Researcher: Which surface of the target, a YbaY family lipoprotein, does this nanobody cover?

Target: MRSFLAPLVMIPALMAAACTTSPEPSSDTTEVRVTATYRERIMLPPGHTLTVRIEDVSRADAPSRVLAETRQPLDGRAPPYAVTLSVPNDEIDSRFEYAARAEIRDAAGALRFTTDTRHSVLTRGASNSADIVMVGVR

Starting nanobody: QVQLQESGGGLVQAGGSLRLSCAASGSISGIIAMGWYRQAPGKQRELVAVIEGEITYYADSVKGRFTISRDNAKNTVYLQMDSLRPEDTAVYYCNAYKFSGGYTQYWGQGTQVTVSS

Backbone model:
């Protein structure tokens, strides 16, 4: 006649699997990708430096303000040159116009290539990238 | 249209010296720099030296052994090559950079330099 042993139900430990709320990485910057080239089929001597800037160009009657800048030696590398600049988000105002610029200077600091057209970025529907064809200057 | 004429190449013993010359003619207004490149068999053409005004540039492999100079009155560039080594054996090309609404690079026909051990 009857003896049922009741099985001990082990309650699995409550798992707050949703407790892995890692802090989301904050992003204080926006990246701008710039590709700079020129049409001349030449071999640049050593000592040339590429400078790429993101500038506030909203005021035609004042010098532009530089938000981000990178400089790199070219070391005989042929174009195209790809760079990425990080712009602090607190420097970006939707009311303002921003542009990418590229230039190449020789070892003496003489300007050899420059940007002669506007390359809008960041605001007013512009992308976060620019493809710049520089012009040779003397 | 710029024409470049090299001279001064030849055969020399290791440790010896040669002097290359390159005269520019034609539409030479707007030449801003002149120099030398070289190409050894089976290798890519590489920079040797460039002169722009008073500023000179040298490949690391030739620094202290080669000297570039220019005679502006003759539109001629020179390459003094001292302490020559067998690895300096190459065709040496004169080169000019001209600006006229953009940059253009002109080349000579080349002169052979052979350094025997």

Modeller: It covers a largely hydrophobic loop, I42 to P46, and a neighbouring patch including R112 and F113. Numbering is sequential along each chain, not an antibody scheme. Structures and binding outcomes alike are computed, with no experiment behind them.

Researcher: True or false: with G to A at position 30, in CDR1, predicted binding weakens.

Modeller: False; it stays about level. The binder's G30 only grazes target R138, and alanine finds no lasting partner, suggesting a peripheral position. The starting design remains the running best.

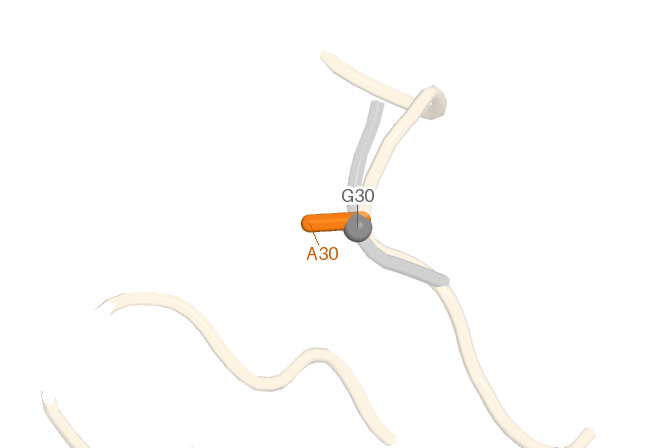
G to A at position 30, with no target residue near enough to draw; close-ups show old side chains gray, new ones orange and target residues blue. Dashes in these pictures mark polar contacts in a single prediction; the text follows the consensus of the predictions, so the two can differ.

Researcher: If we introduce Q to W at position 105, in CDR3, should we expect improvement?

Modeller: No, expect a steep decline. Glutamine rests against target I42 and hydrogen-bonds to the backbone of target M43. With tryptophan there is no reliable placement, perhaps because its rings are too bulky.

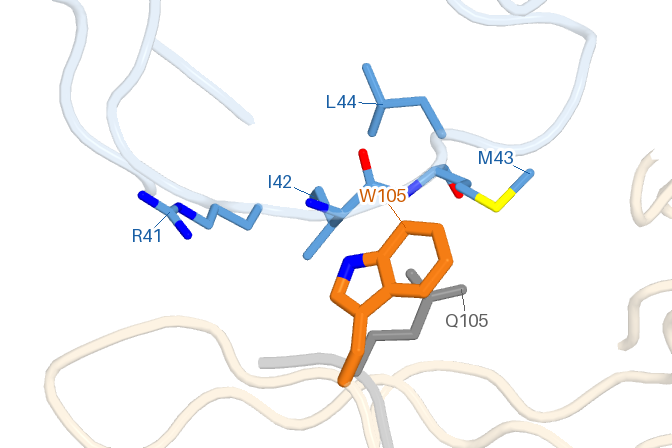
Q to W at position 105, overlaid on the earlier pose near target I42 and M43.

Researcher: Would Y to H at position 103, also in CDR3, beat the running best?

Modeller: Probably not; it is predicted to fall short. Tyrosine touches target E40, I42, R112, F113, G136 and V137, with several hydrogen bonds. Smaller, more polar histidine may not span that patch, and the docking becomes uncertain.

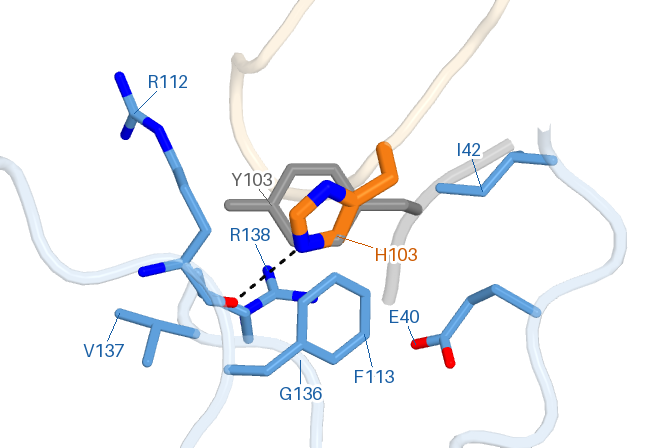
Y to H at position 103, with target E40, R112 and F113.

Researcher: With T to S at position 104, in CDR3, does it hold on as well?

Modeller: Yes, and the prediction is even better. Both side chains merely brush target I42, so contacts don't explain the gain. This variant becomes the running best.

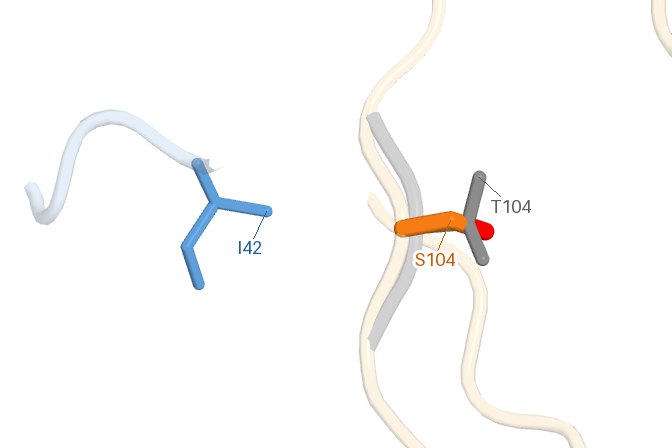
T to S at position 104, beside target I42.

Researcher: Hypothetically, would Y to I at position 103 make binding worse or better?

Modeller: Much worse, by prediction. Isoleucine lacks the flat ring that lies against target R112 and F113, and the hydroxyl too. The binder has no convincing pose.

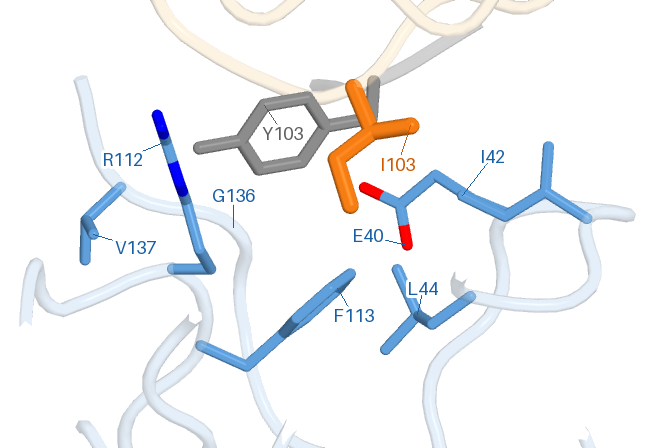
Y to I at position 103, with target R112, F113 and V137.

Researcher: True or false: with Y to W at position 97, in CDR3, predicted binding drops.

Modeller: False; it improves, and this is the new running best. Tryptophan keeps the hydrogen bond to the target's M43 backbone and the contact with P45, and adds L44. Its broader ring plausibly suits this hydrophobic loop. The pose also shifts: binder A33 meets target P45, binder E52 and Y103 hydrogen-bond to target H48, and binder I32 leaves target R138.

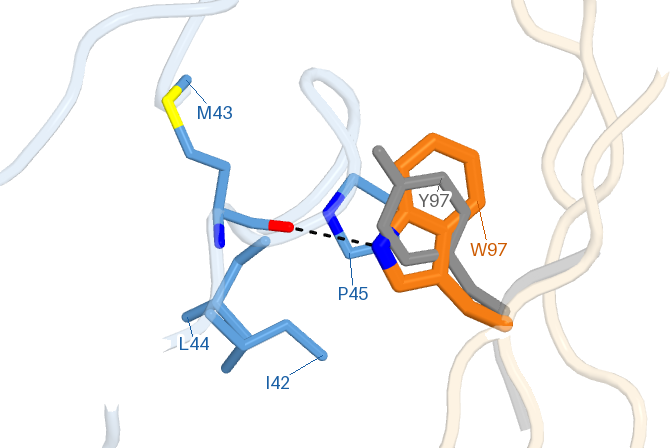
Y to W at position 97, shown in the new pose with target M43, L44 and P45.

Researcher: Should we expect Y to F at position 103 to help?

Modeller: No, expect a large decline. The ring still contacts target I42, L44, R112 and F113, but the hydrogen bond to H48 disappears. Binder E52 also loses its bonds to target H48 and A107, so the hydroxyl may support a small polar network.

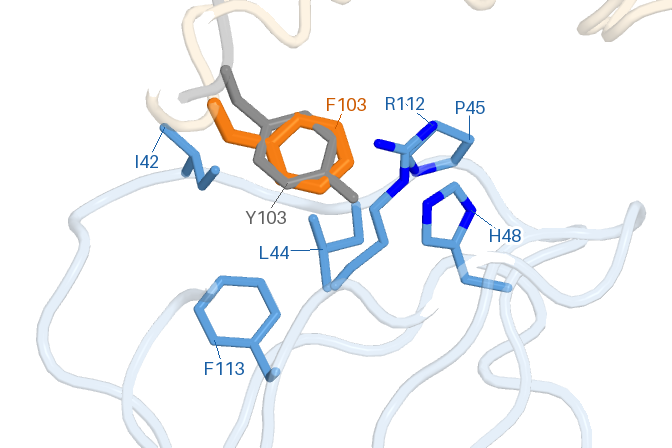
Y to F at position 103, with target H48, R112 and F113.

Researcher: Would G to I at position 101, in CDR3, outdo the running best?

Modeller: Probably not; the prediction falls far short, with no dependable pose. Glycine hardly reaches target R138, so lost contact is an unlikely cause. The loop may need glycine's flexibility or small size.

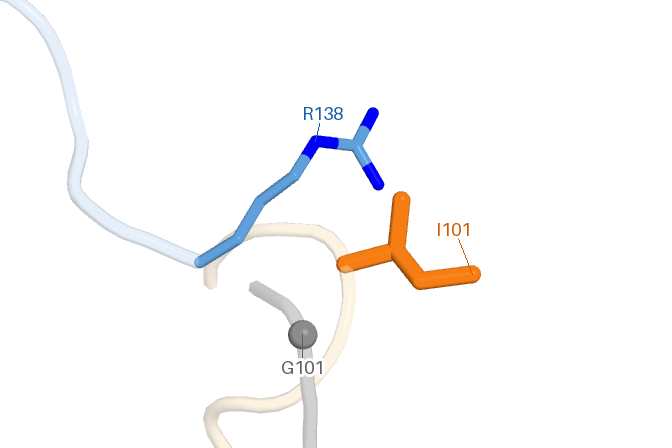
G to I at position 101, near target R138.

Researcher: With V to P at position 50, in CDR2, is the grip preserved?

Modeller: No, the modelled grip is far weaker. Both residues touch target P46, so contacts offer no explanation. Proline lacks a backbone NH and may disturb the binder's strand.

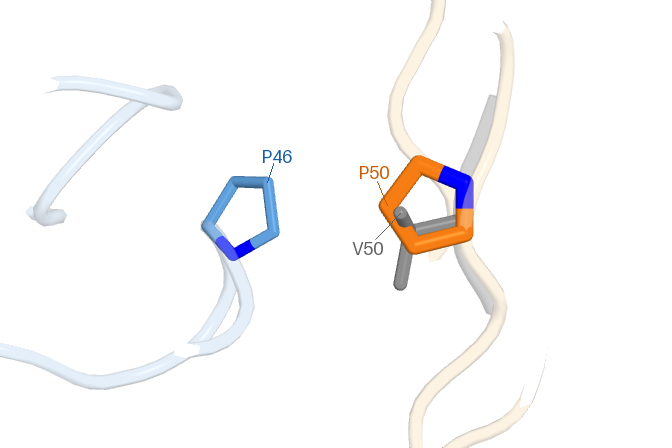
V to P at position 50, against target P46.

Researcher: Would Y to L at position 103 be worse or better?

Modeller: Worse, in the prediction. Leucine retains target I42 and L44 but loses R112, F113 and the bond to H48. Hydrophobicity alone seems insufficient.

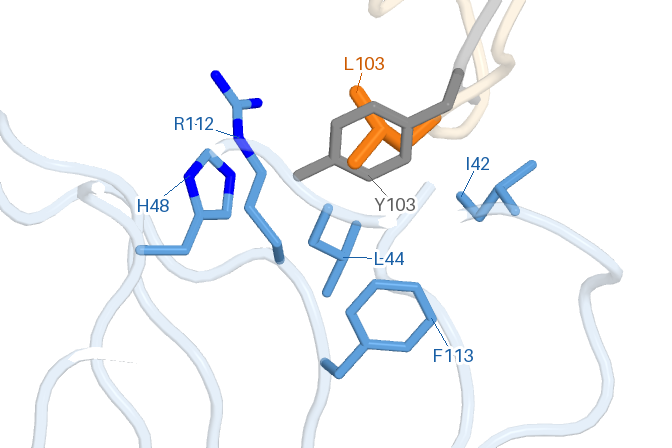
Y to L at position 103, with target I42, L44, R112 and F113.

Researcher: True or false: Y to Q at position 103 lowers predicted binding.

Modeller: True, and sharply. Glutamine touches target I42 and F113 and hydrogen-bonds to the backbones of R112 and V137, but gives up L44 and H48. Those new bonds apparently cannot replace what tyrosine provides.

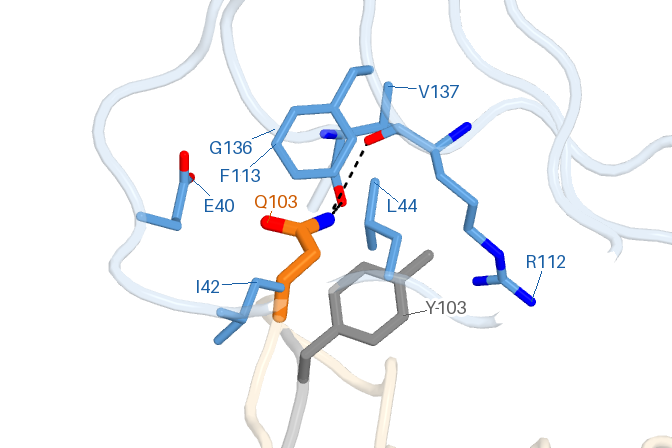
Y to Q at position 103, with target R112, F113 and V137.

Researcher: If we introduce Y to K at position 103, should binding improve?

Modeller: No, expect a severe decline, with the binder's placement unresolved. Lysine removes the ring and hydroxyl, and would put positive charge near target R112, which may add to the cost.

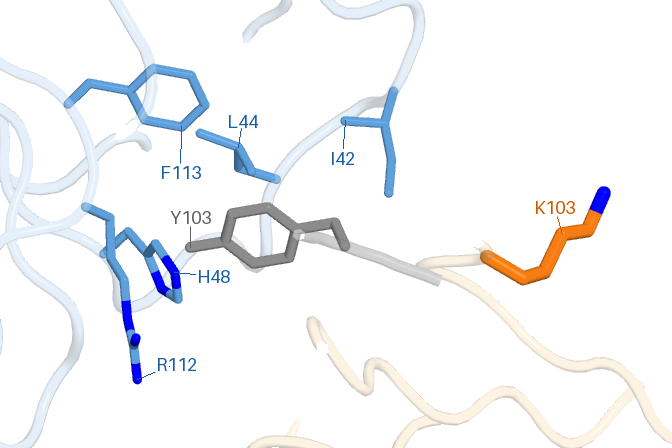
Y to K at position 103, overlaid on the earlier pose with target H48 and R112.

Researcher: Would Q to I at position 105 beat the running best?

Modeller: Most likely, yes, so it is carried forward. In the shifted pose, glutamine touches target I42 but no longer bonds to M43. Isoleucine keeps that contact, and is plausibly a better hydrophobic match without tryptophan's bulk.

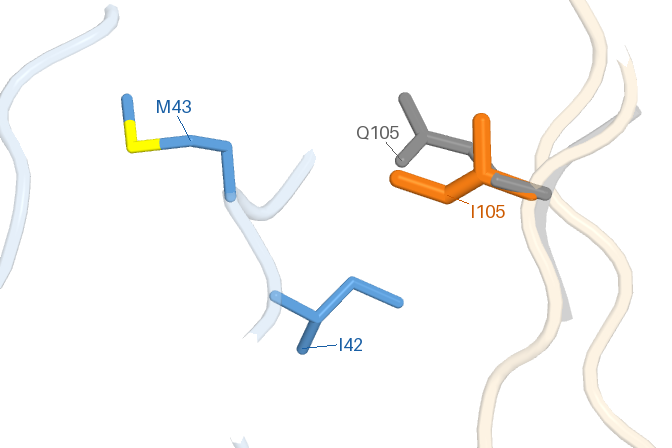
Q to I at position 105, with target I42 and M43.

Researcher: With E to M at position 52, in CDR2, does it hold on as well?

Modeller: No, the predicted hold is much poorer. Glutamate hydrogen-bonds to target H48 and the A107 backbone. Methionine lies against P45 and A107 but makes neither bond. Those bonds seem to outweigh glutamate's closeness to the like-charged target D106.

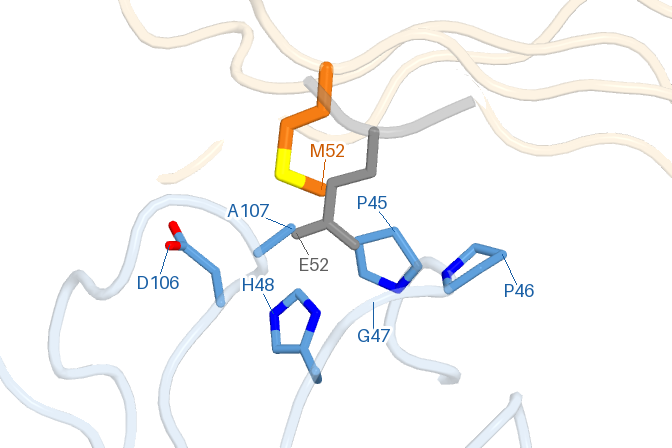
E to M at position 52, with target H48, D106 and A107.

Researcher: Would I to W at position 32, in CDR1, hurt or help?

Modeller: It is predicted to hurt. Isoleucine just skims target H48 and R112, while tryptophan presses on both and on P45. However, binder E52 loses its bonds to target H48 and A107, suggesting that the extra bulk disrupts them.

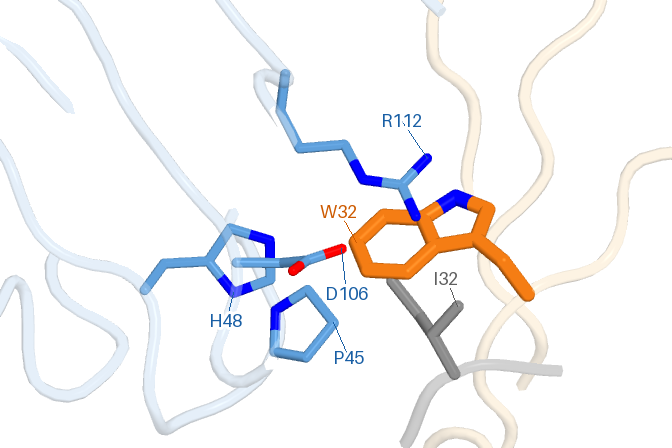
I to W at position 32, with target P45, H48 and R112.

Researcher: True or false: Y to F at position 57, in CDR2, weakens predicted binding.

Modeller: False; it is about even. Either ring sits against target P46 and D75, so this hydroxyl looks dispensable. The running best keeps tyrosine.

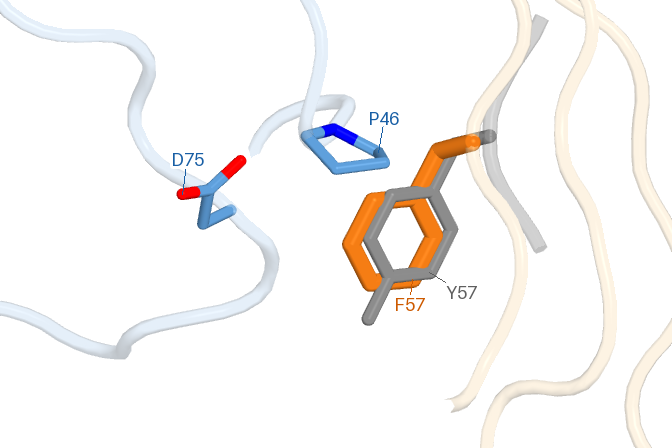
Y to F at position 57, with target P46 and D75.

Researcher: Should we expect a gain from I to F at position 55, in CDR2?

Modeller: No, expect no meaningful change. The side chain trades target A107 for P46 and G47, apparently an even exchange. Isoleucine stays.

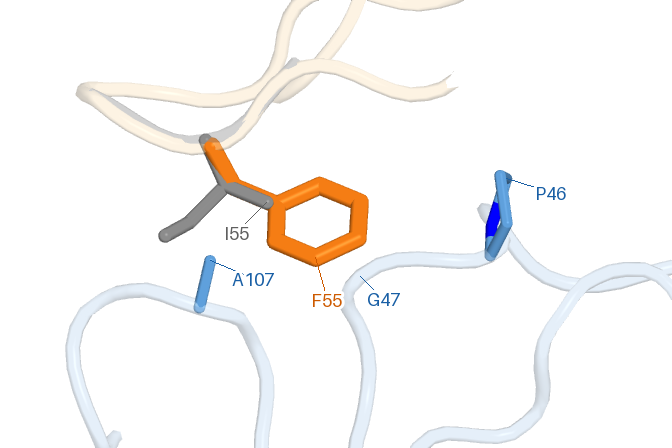
I to F at position 55, with target P46, G47 and A107.

Researcher: Would E to Y at position 52 surpass the running best?

Modeller: Probably not; it is predicted to trail badly. Tyrosine contacts target P45 and A107 and hydrogen-bonds to D106, removing the charge clash. Like methionine, though, it forfeits the bonds to H48 and the A107 backbone, which appear to matter more.

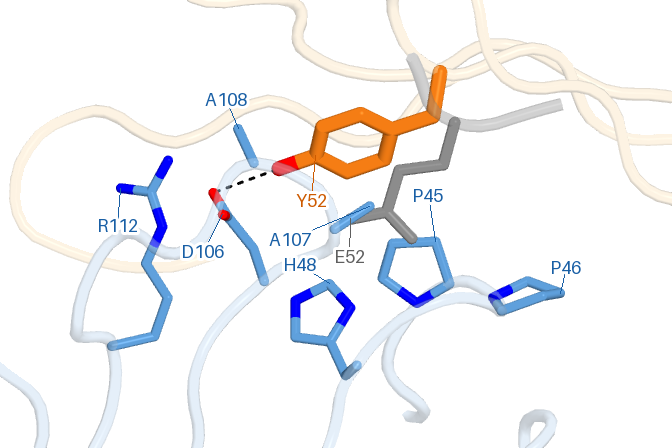
E to Y at position 52, with target H48, D106 and A107.

Researcher: Which design is best overall?

Modeller: The one with three mutations: T to S at position 104, Y to W at position 97 and Q to I at position 105. It is predicted to bind far better than the start, with a confidently modelled interface.

Final nanobody: QVQLQESGGGLVQAGGSLRLSCAASGSISGIIAMGWYRQAPGKQRELVAVIEGEITYYADSVKGRFTISRDNAKNTVYLQMDSLRPEDTAVYYCNAWKFSGGYSIYWGQGTQVTVSS

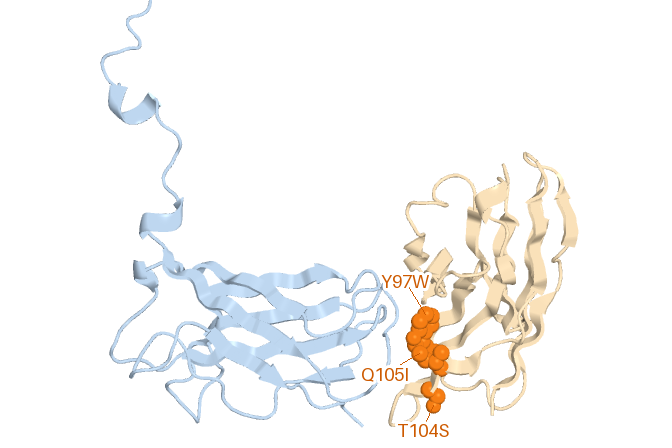
The final complex, target pale blue and binder pale orange, with the changed side chains as orange spheres.

Researcher: What does this target want from a binder?

Modeller: The predictions favor hydrophobic cover for its I42 to P46 loop: the binder's broad W97 on L44 and P45, bonded to the M43 backbone, compact I105 on I42, and A33, L47, V50 and an aromatic residue at 57 around the prolines. They also favor precise polar partners for target H48. Binder Y103 supplies one while its ring meets target R112 and F113, and binder E52 supplies another while bonding to the target's A107 backbone.

Binder positions 30, 55 and 57 tolerate the changes tried, and serine is preferred to threonine at 104 for unclear reasons. The predictions argue against replacing Y103 or E52, putting proline at 50, or adding large side chains at 32, 101 or 105.